Substitutions in a nanobody designed against a PEP-CTERM protein

The target was a PEP-CTERM protein-sorting domain-containing protein from Planctomycetia, or possibly one domain of it.

Target sequence: MKIATDFVCLAATLWAAAASAQLPPLPPMTNGDANLANNGMKHALVAYAGDALSVHLDAPPASPVTMTSGVGKSYDALFDVLEGKHFNSQHGWLPDGVLVPPAGAEVWIKRTGATTPAGAELHVYEGGMGNAMASWTMNEIYAADGAIWLWDRFMQHDLYVADLPGAYSVSFEVYLGDATTGDPLAGITPATTTFSFVVPAPEPAAAGLLLCGLLPVAAWRRGPDCLERRTTCRKS

Starting nanobody, numbered sequentially along the chain: QVQLQESGGGLVQAGGSLRLSCAASGNILSNDAMGWYRQAPGKEREFVAGIYRGYTKYADSVKGRFTISRDNAKNTVYLQMNSLKPEDTAVYYCAALRDTTFQAYWGQGTQVTVSS

Structure prediction before any mutation:
């Protein structure tokens, strides 16, 4: 019976636990075109008046928004669905002024359709206002047409994830429904809107031909590769 | 760049009240999101309250007892904590999220201790 060896292993494991208390680093949640002028939140502003909901998208940044590349990147375990994918969270839901449902009702959001390039996938994960403001659950939502989501009428930014270059959109209906079941209230007109994204085609590899020792006549700007990979074993 | 400094923590008896302040230095805009998180010993940091353009959100565990507010002229966010319980004992952190960049900023924290 070798009891002495077990003490050393237990001491090492106690030191590792103290480093995991911090919130995970949030992946880049900005526009993927690397233009700071196109960063920022883009809200679907939801109002309720006169037995009708209405929605309008705020103007800056322009639609569609550009997805950020996760290709060749590593993220915390909570965000590992982004690895090898393209993503954006700039589209969000925000009340336009005071939005108060009738008693027993809440605001629900239903996916009514999605458009993707041929053979491409689009997935949506329940987010928040980033790490500063709310939990970031990363449960998949809006997985099929007709899927509904209960909105608490606070700013909400979900994470849209795509796999291939091209144009993407998701269409929604915003409606008042029973607070428990999500069944639509009669006599209240719903609102619709569409969130749009683009995944750019990969940059041409023409700059890579300079590795043979000659510069081309038309020089391509190649940024540094991601030099820092974050490797975390933390789970949410 | 942006720096956040919490104040107003301390020791209070259960059922008591405290008001936390978060003074921001630098160019925090009135459209930036701000909020409070807390971390109890041995637990992960958790959301407490947030404010964006006058809209507020609360964790279920504090709803009805805590109130977040913002004074844009003083560049300060407050957390009024009423009906305090021993389970509210934690280090409280102020946070800001820049509207245009999603860049997050954190304060250094202030200790709140609620004795039974």

All structures and binding effects described here were computed, and none was measured.

1. The first mutant changed the binder's Met34 to Val in CDR1 and Asp99 to Glu in CDR3. Met34 had only grazed the target's Met133, while Asp99 had formed a backbone-to-backbone hydrogen bond with the target's Met41. The pair came out ahead in the prediction and became the working design. Val34 made no lasting contact, but Glu99 kept the bond and also packed against Met41, perhaps helped by its extra methylene. The nanobody shifted, bringing its Phe47 onto the target's Met129 and loosening its hold on the target's Met133. The gain could not be assigned to either substitution alone.

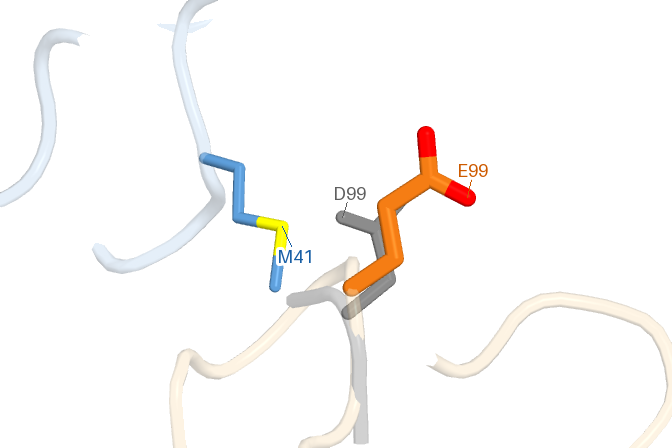
Asp99 to Glu beside the target's Met41, with the old side chain gray, the new one orange and target residues blue. Only one of the repeated predictions is pictured each time, with dashes for its possible hydrogen bonds; some don't hold up in repeat predictions, and the text doesn't count them.

2. The binder's Tyr55 to Asn replaced a CDR2 ring that had lain against the target's Leu94, Pro95 and Phe154 and hydrogen-bonded to the backbone of Pro95 and Gly97. The modelled interaction got stronger, and Asn55 was carried forward. It retained only the packing on Pro95 and the bond to Gly97. As the nanobody resettled, its Glu99 stopped packing on the target's Met41 and neared the like-charged target residue Asp58. These contacts did not explain the gain, though a small polar residue may suit the exposed backbone of this target loop.

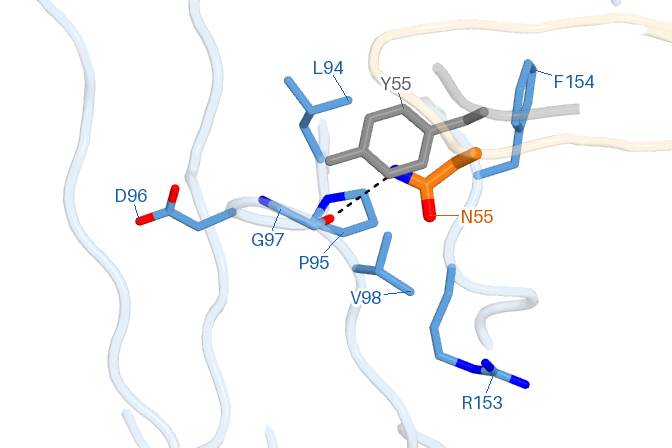
Tyr55 to Asn, with target residues including Leu94, Pro95, Gly97 and Phe154.

3. This mutant combined Ala33 to Thr in CDR1 with Tyr52 to Phe in CDR2. The binder's Ala33 had scarcely reached the target's Met155, whereas Tyr52 had packed against the target's His43, Leu94, Phe154 and Met155. The mutant fell far behind the working design in the prediction. Thr33 packed on Phe154 and Met155, and Phe52 kept the three hydrophobic partners but lost His43. The tyrosine hydroxyl may have supplied the reach toward that histidine, although the branched threonine could also have been at fault.

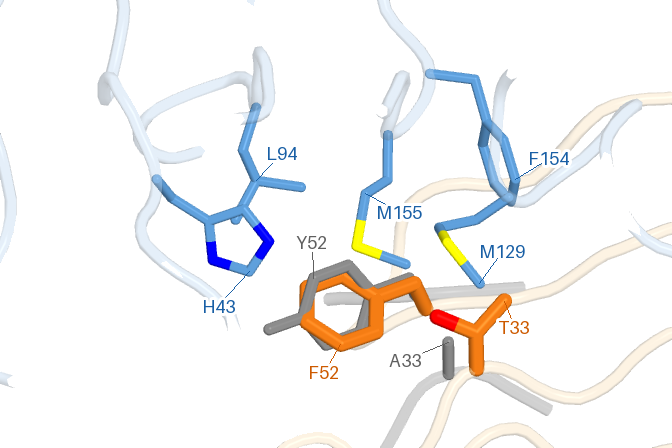
Tyr52 to Phe and Ala33 to Thr, with the target's His43, Leu94, Met129, Phe154 and Met155.

4. The binder's Tyr52 to Met was paired with Thr101 to Leu in CDR3. Tyr52 had bridged the target's His43 and the hydrophobic patch of Leu94, Phe154 and Met155, while Thr101 had brushed the target's Asn39 and Gly40. The combination was predicted to be severely damaging and was dropped. In a shifted pose, Met52 covered the patch but missed His43, and Leu101 found no steady partner. A flexible chain may have been a poor stand-in for the ring, and the leucine probably added greasy surface without burying it.

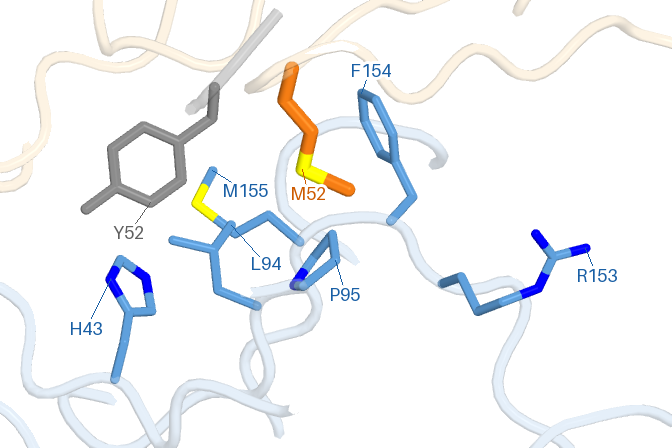
Tyr52 to Met, with target residues including His43, Leu94, Phe154 and Met155.

5. Glu99 to Asp restored the binder's original residue at this position. Glu99 had held the backbone bond to the target's Met41 and sat near the target's Asp58. The modelled interaction got weaker, so Glu99 stayed. Asp99 kept the bond, packed on Met41 and avoided the like charge, but the nanobody moved and its Asn55 lost the bond to the target's Gly97. Since the local contacts looked no poorer, the longer glutamate may have mattered through the overall seating of the binder.

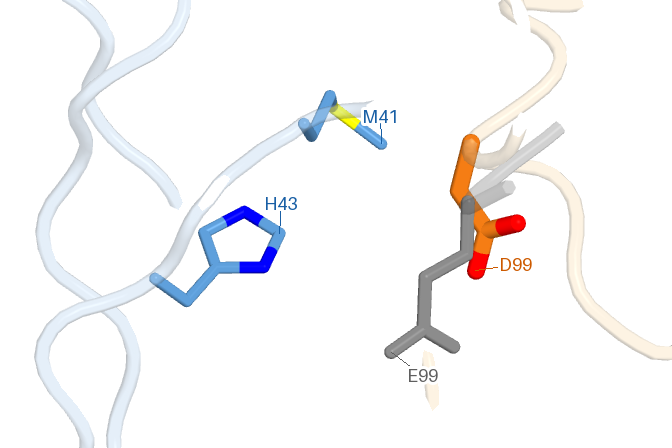
Glu99 to Asp, with the target's Met41 and His43.

6. Thr56 to Ile altered a CDR2 residue of the binder that had made only glancing contact with the target's Phe154. This mutant came out behind in the prediction and was set aside. Ile56 came no closer to packing on Phe154, and in the altered pose the binder's Tyr52 lost that same residue while Asn55 lost its bond to the target's Gly97. The added hydrophobic bulk apparently disturbed its neighbors and earned nothing in return.

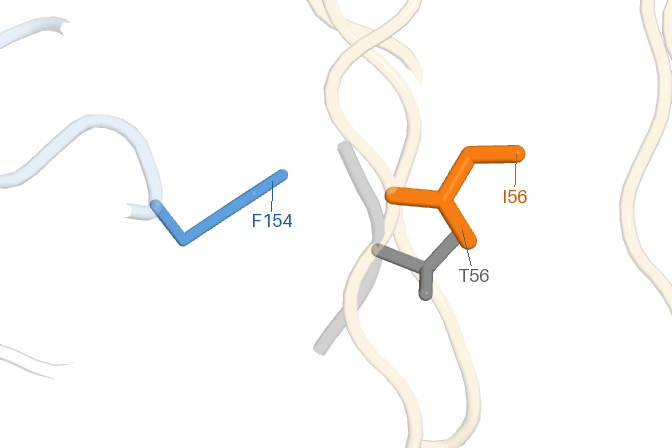
Thr56 to Ile, with the target's Phe154.

7. The binder's Asn55 to Leu was tested together with Glu99 to Asp. Asn55 had packed on the target's Pro95 and bonded to the backbone of Gly97, and Glu99 had bonded to the backbone of the target's Met41. The prediction put the pair behind the working design, which was kept. The pose moved, with Asp99 adding packing on Met41 and Leu55 packing on Pro95 and Phe154 but losing the Gly97 bond. A leucine side chain cannot form hydrogen bonds, which may have mattered here, but Asp99 had already been unfavorable alone and could have accounted for the loss.

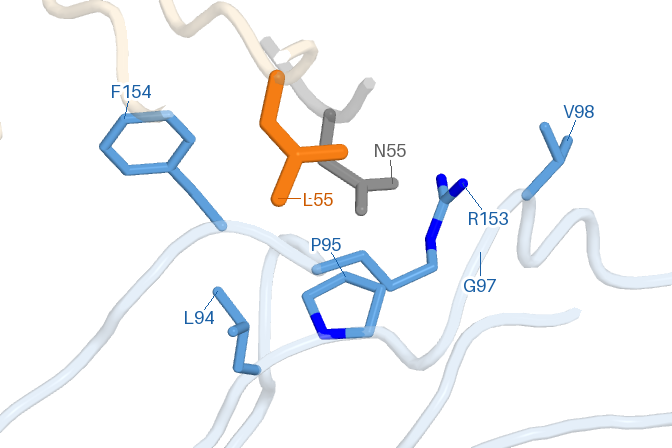
Asn55 to Leu, with target residues including Pro95, Gly97 and Phe154.

8. Two binder arginines were replaced, Arg53 to Val in CDR2 and Arg98 to Phe in CDR3. Arg53 had rested against the target's Leu94, and Arg98 had lightly touched the target's Met41. The modelled interaction got much weaker, and neither substitution was retained. Both new residues lacked steady target contacts, and the displaced binder lost the packing of its Phe47 on the target's Met129 and the bond from its Asn55 to the target's Gly97. Arginine can lend its long stem to packing while leaving its charge in water, which may have suited these peripheral positions.

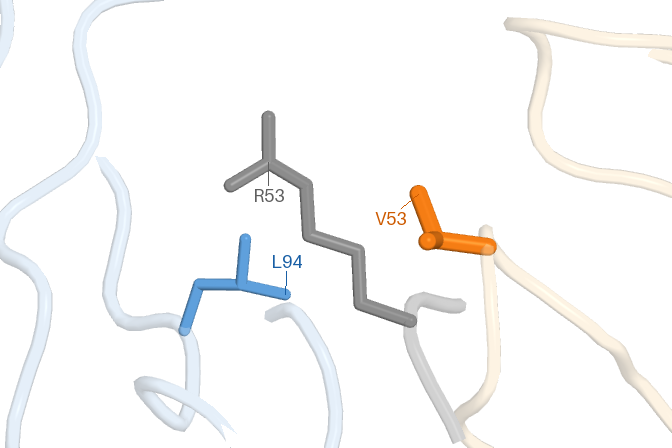
Arg53 to Val, with the target's Leu94.

9. Ala33 to Pro was made alone, at the binder's CDR1 position that had just grazed the target's Met155. The substitution was predicted to be advantageous and entered the working design. Pro33 packed against both Met41 and Met155 of the target, with no other notable change at the interface. Its compact nonpolar ring probably filled space between the two methionines and may have stiffened the loop. Threonine had also added contacts here, in an unfavorable double mutant, but had not packed on Met41.

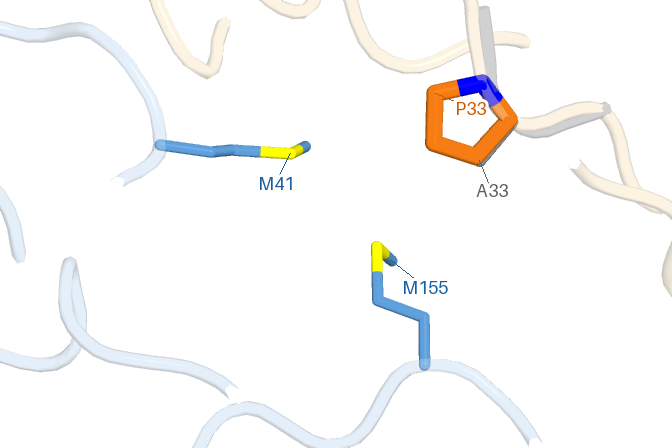
Ala33 to Pro, with the target's Met41 and Met155.

10. This mutant joined the binder's Thr56 to Leu with Phe102 to His in CDR3. Thr56 had lain at the margin of the target's Phe154, while Phe102 had nestled among the target's Thr30, Met41, Gln90 and His157. The prediction placed it far behind, and the working design stood. Leu56 still only grazed Phe154. His102 bonded to the backbone of the target's Met29 and packed on Met29, Gly40, Met41 and Gln90, but gave up Thr30 and His157. The binder shifted, and its Phe47 and Lys57 stopped packing on the target's Met129. The new hydrogen bond may have been poor compensation for a larger nonpolar ring, though Leu56 could have shared the cost.

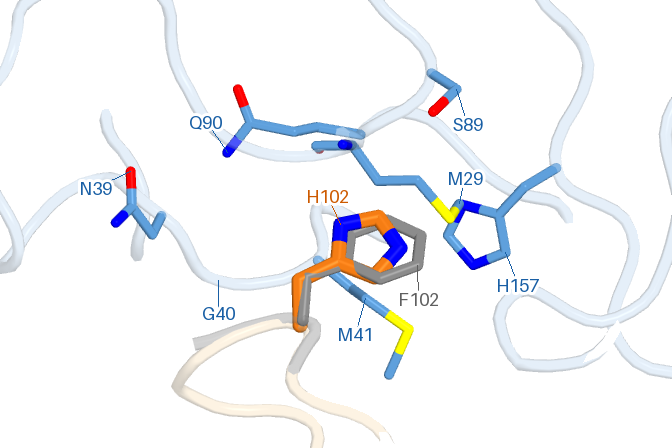
Phe102 to His, with target residues including Met29, Gly40, Met41, Gln90 and His157.

11. Leu97 to Asn and Phe102 to Ile were both made in the binder's CDR3. Each old residue had packed on the target's Met41, and Phe102 had also met the target's Thr30, Gln90 and His157. Together they were predicted to be highly damaging and were discarded. Asn97 merely brushed the target's Met41, Gly130 and Asn131, while Ile102 packed only on the target's Met29 and Met41. The pose changed, and the binder's Arg45 left the target's Leu23. The likely cause was a thinner hydrophobic cover around Met41, with asparagine too polar and isoleucine too small, but the two effects were not separated.

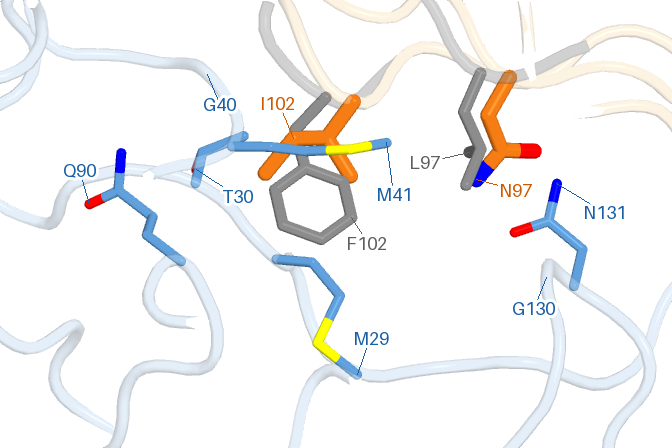
Phe102 to Ile and Leu97 to Asn, with target residues including Thr30, Met41, Gln90, Gly130 and Asn131.

12. The binder's Tyr52 to Leu was combined with Arg53 to Leu. Both old residues had packed on the target's Leu94, and Tyr52 had also reached the target's His43, Phe154 and Met155. The modelled interaction weakened greatly, leaving the working design unchanged. Leu52 lost His43, and Leu53 only skimmed the target's Pro95, Gly97 and Val98. Elsewhere, the binder's Pro33 lost the target's Met41, and its Thr100 lost a backbone bond to the target's Gly40. Hydrophobic character apparently could not replace the reach of the original side chains.

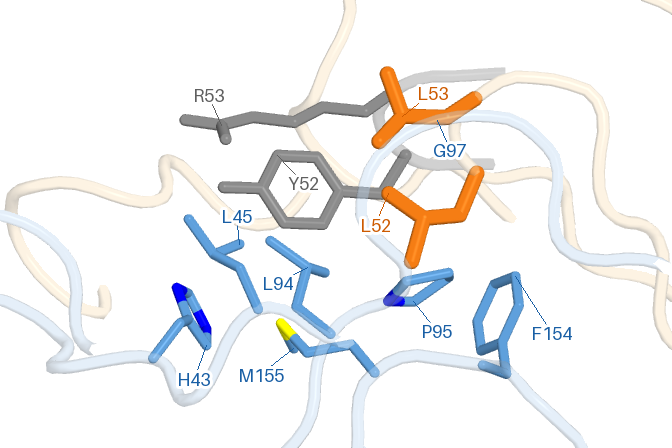
Tyr52 to Leu and Arg53 to Leu, with target residues including His43, Leu94, Pro95, Phe154 and Met155.

13. Tyr52 to His and Lys57 to Arg were introduced together in the binder's CDR2. Tyr52 had spanned the target's His43 and the adjoining hydrophobic patch. Lys57 had formed a salt bridge with the target's Asp152 and packed on Met129, Asp152 and Phe154. This mutant came out behind in the prediction and was not adopted. Arg57 preserved the salt bridge and added a hydrogen bond to the target's Gln156, but no longer packed on Met129. His52 missed His43, and the binder's Pro33 slipped off the target's Met41. The lost packing may have outweighed the extra bond.

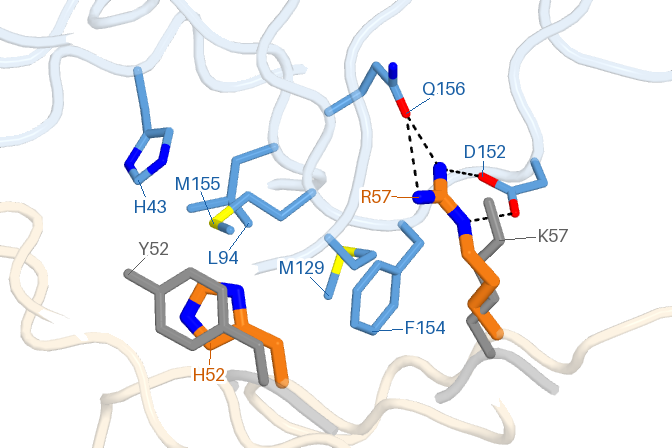
Tyr52 to His and Lys57 to Arg, with target residues including His43, Met129, Asp152, Phe154 and Gln156.

14. Tyr52 to Arg was made by itself, replacing the binder ring that had contacted the target's His43, Leu94, Phe154 and Met155. It was predicted to be damaging, so the tyrosine remained. Like every other replacement here, Arg52 kept the three hydrophobic partners and lost His43. The pose also shifted, pulling the binder's Arg53 from the target's Leu94 and its Asn55 from the target's Pro95 and Gly97. This isolated substitution suggested that tyrosine both reached His43 and helped seat the rest of CDR2.

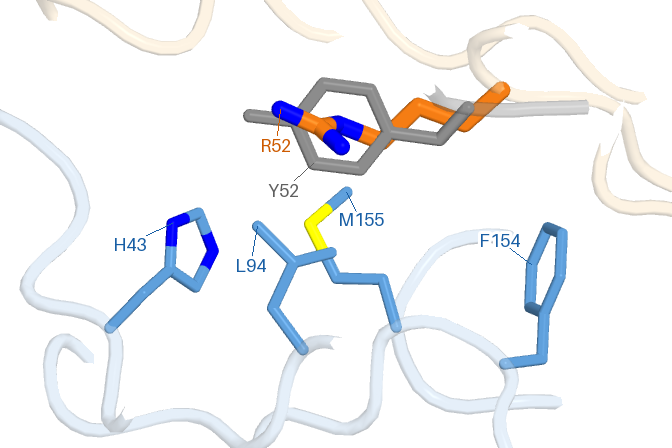
Tyr52 to Arg, with the target's His43, Leu94, Phe154 and Met155.

15. The binder's Arg53 to Phe was paired with Lys57 to Arg. Arg53 had packed on the target's Leu94, and Lys57 had combined its salt bridge to the target's Asp152 with packing on Met129 and Phe154. The modelled interaction got far weaker, and the pair was rejected. Phe53 made no stable contact, and Arg57 again held Asp152 and Phe154 without Met129. The binder moved, breaking the bond from its Asn55 to the target's Gly97. All three hydrophobic replacements for Arg53 had lost Leu94, suggesting that its long, flexible chain mattered, although none was tested alone.

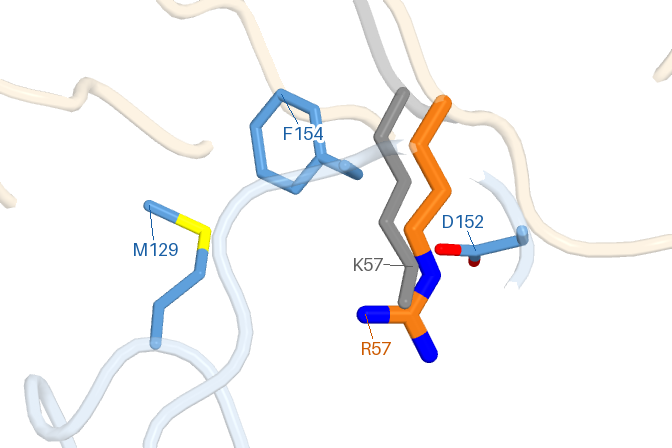
Lys57 to Arg, with the target's Met129, Asp152 and Phe154.

The best design was the ninth mutant, which carried Ala33 to Pro, Met34 to Val, Tyr55 to Asn and Asp99 to Glu. It came out far ahead of the starting nanobody in the prediction, and its interface was modelled with confidence.

Final sequence: QVQLQESGGGLVQAGGSLRLSCAASGNILSNDPVGWYRQAPGKEREFVAGIYRGNTKYADSVKGRFTISRDNAKNTVYLQMNSLKPEDTAVYYCAALRETTFQAYWGQGTQVTVSS

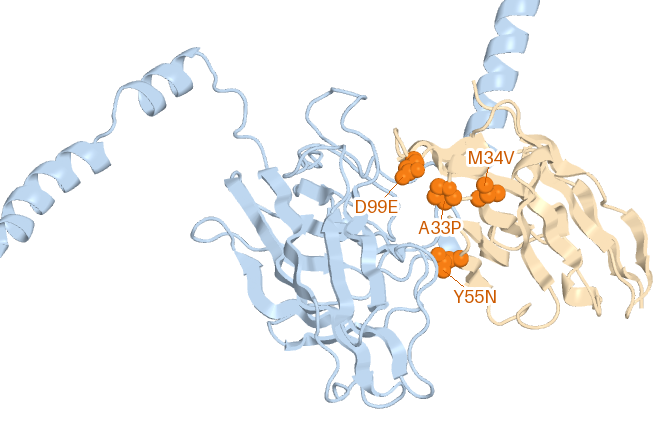
The whole final complex, with the target pale blue, the binder pale orange and the side chains that differ from the start as orange spheres.

Against this target, the predictions favored close nonpolar packing around Met41, supplied by a compact proline at binder position 33, leucine at 97 and a phenylalanine at 102 that also reached the target's Thr30, Gln90 and His157. Binder residues 99 and 100 bonded to the backbone of the target's Met41 and Gly40, with glutamate preferred over aspartate at 99. In CDR2, the predictions favored tyrosine at 52 to span the target's His43, Leu94, Phe154 and Met155, and a small polar asparagine at 55 beside the target's Pro95 and Gly97. On the evidence of double mutants, they also favored arginine at 53 against the target's Leu94 and lysine at 57 between its Asp152 and Met129. The binder's framework residues Tyr37, Arg45, Phe47 and Trp106, never varied, completed the interface against the target's Leu23, Met129, Asn131 and Ala132.

The predictions disfavored replacing the binder's Tyr52 or Phe102 and placing hydrophobic residues at its peripheral positions 53, 56, 98 and 101, where they found little to pack against, though most of these substitutions were tested only in pairs. An added contact was seldom predicted to help when established ones were lost elsewhere.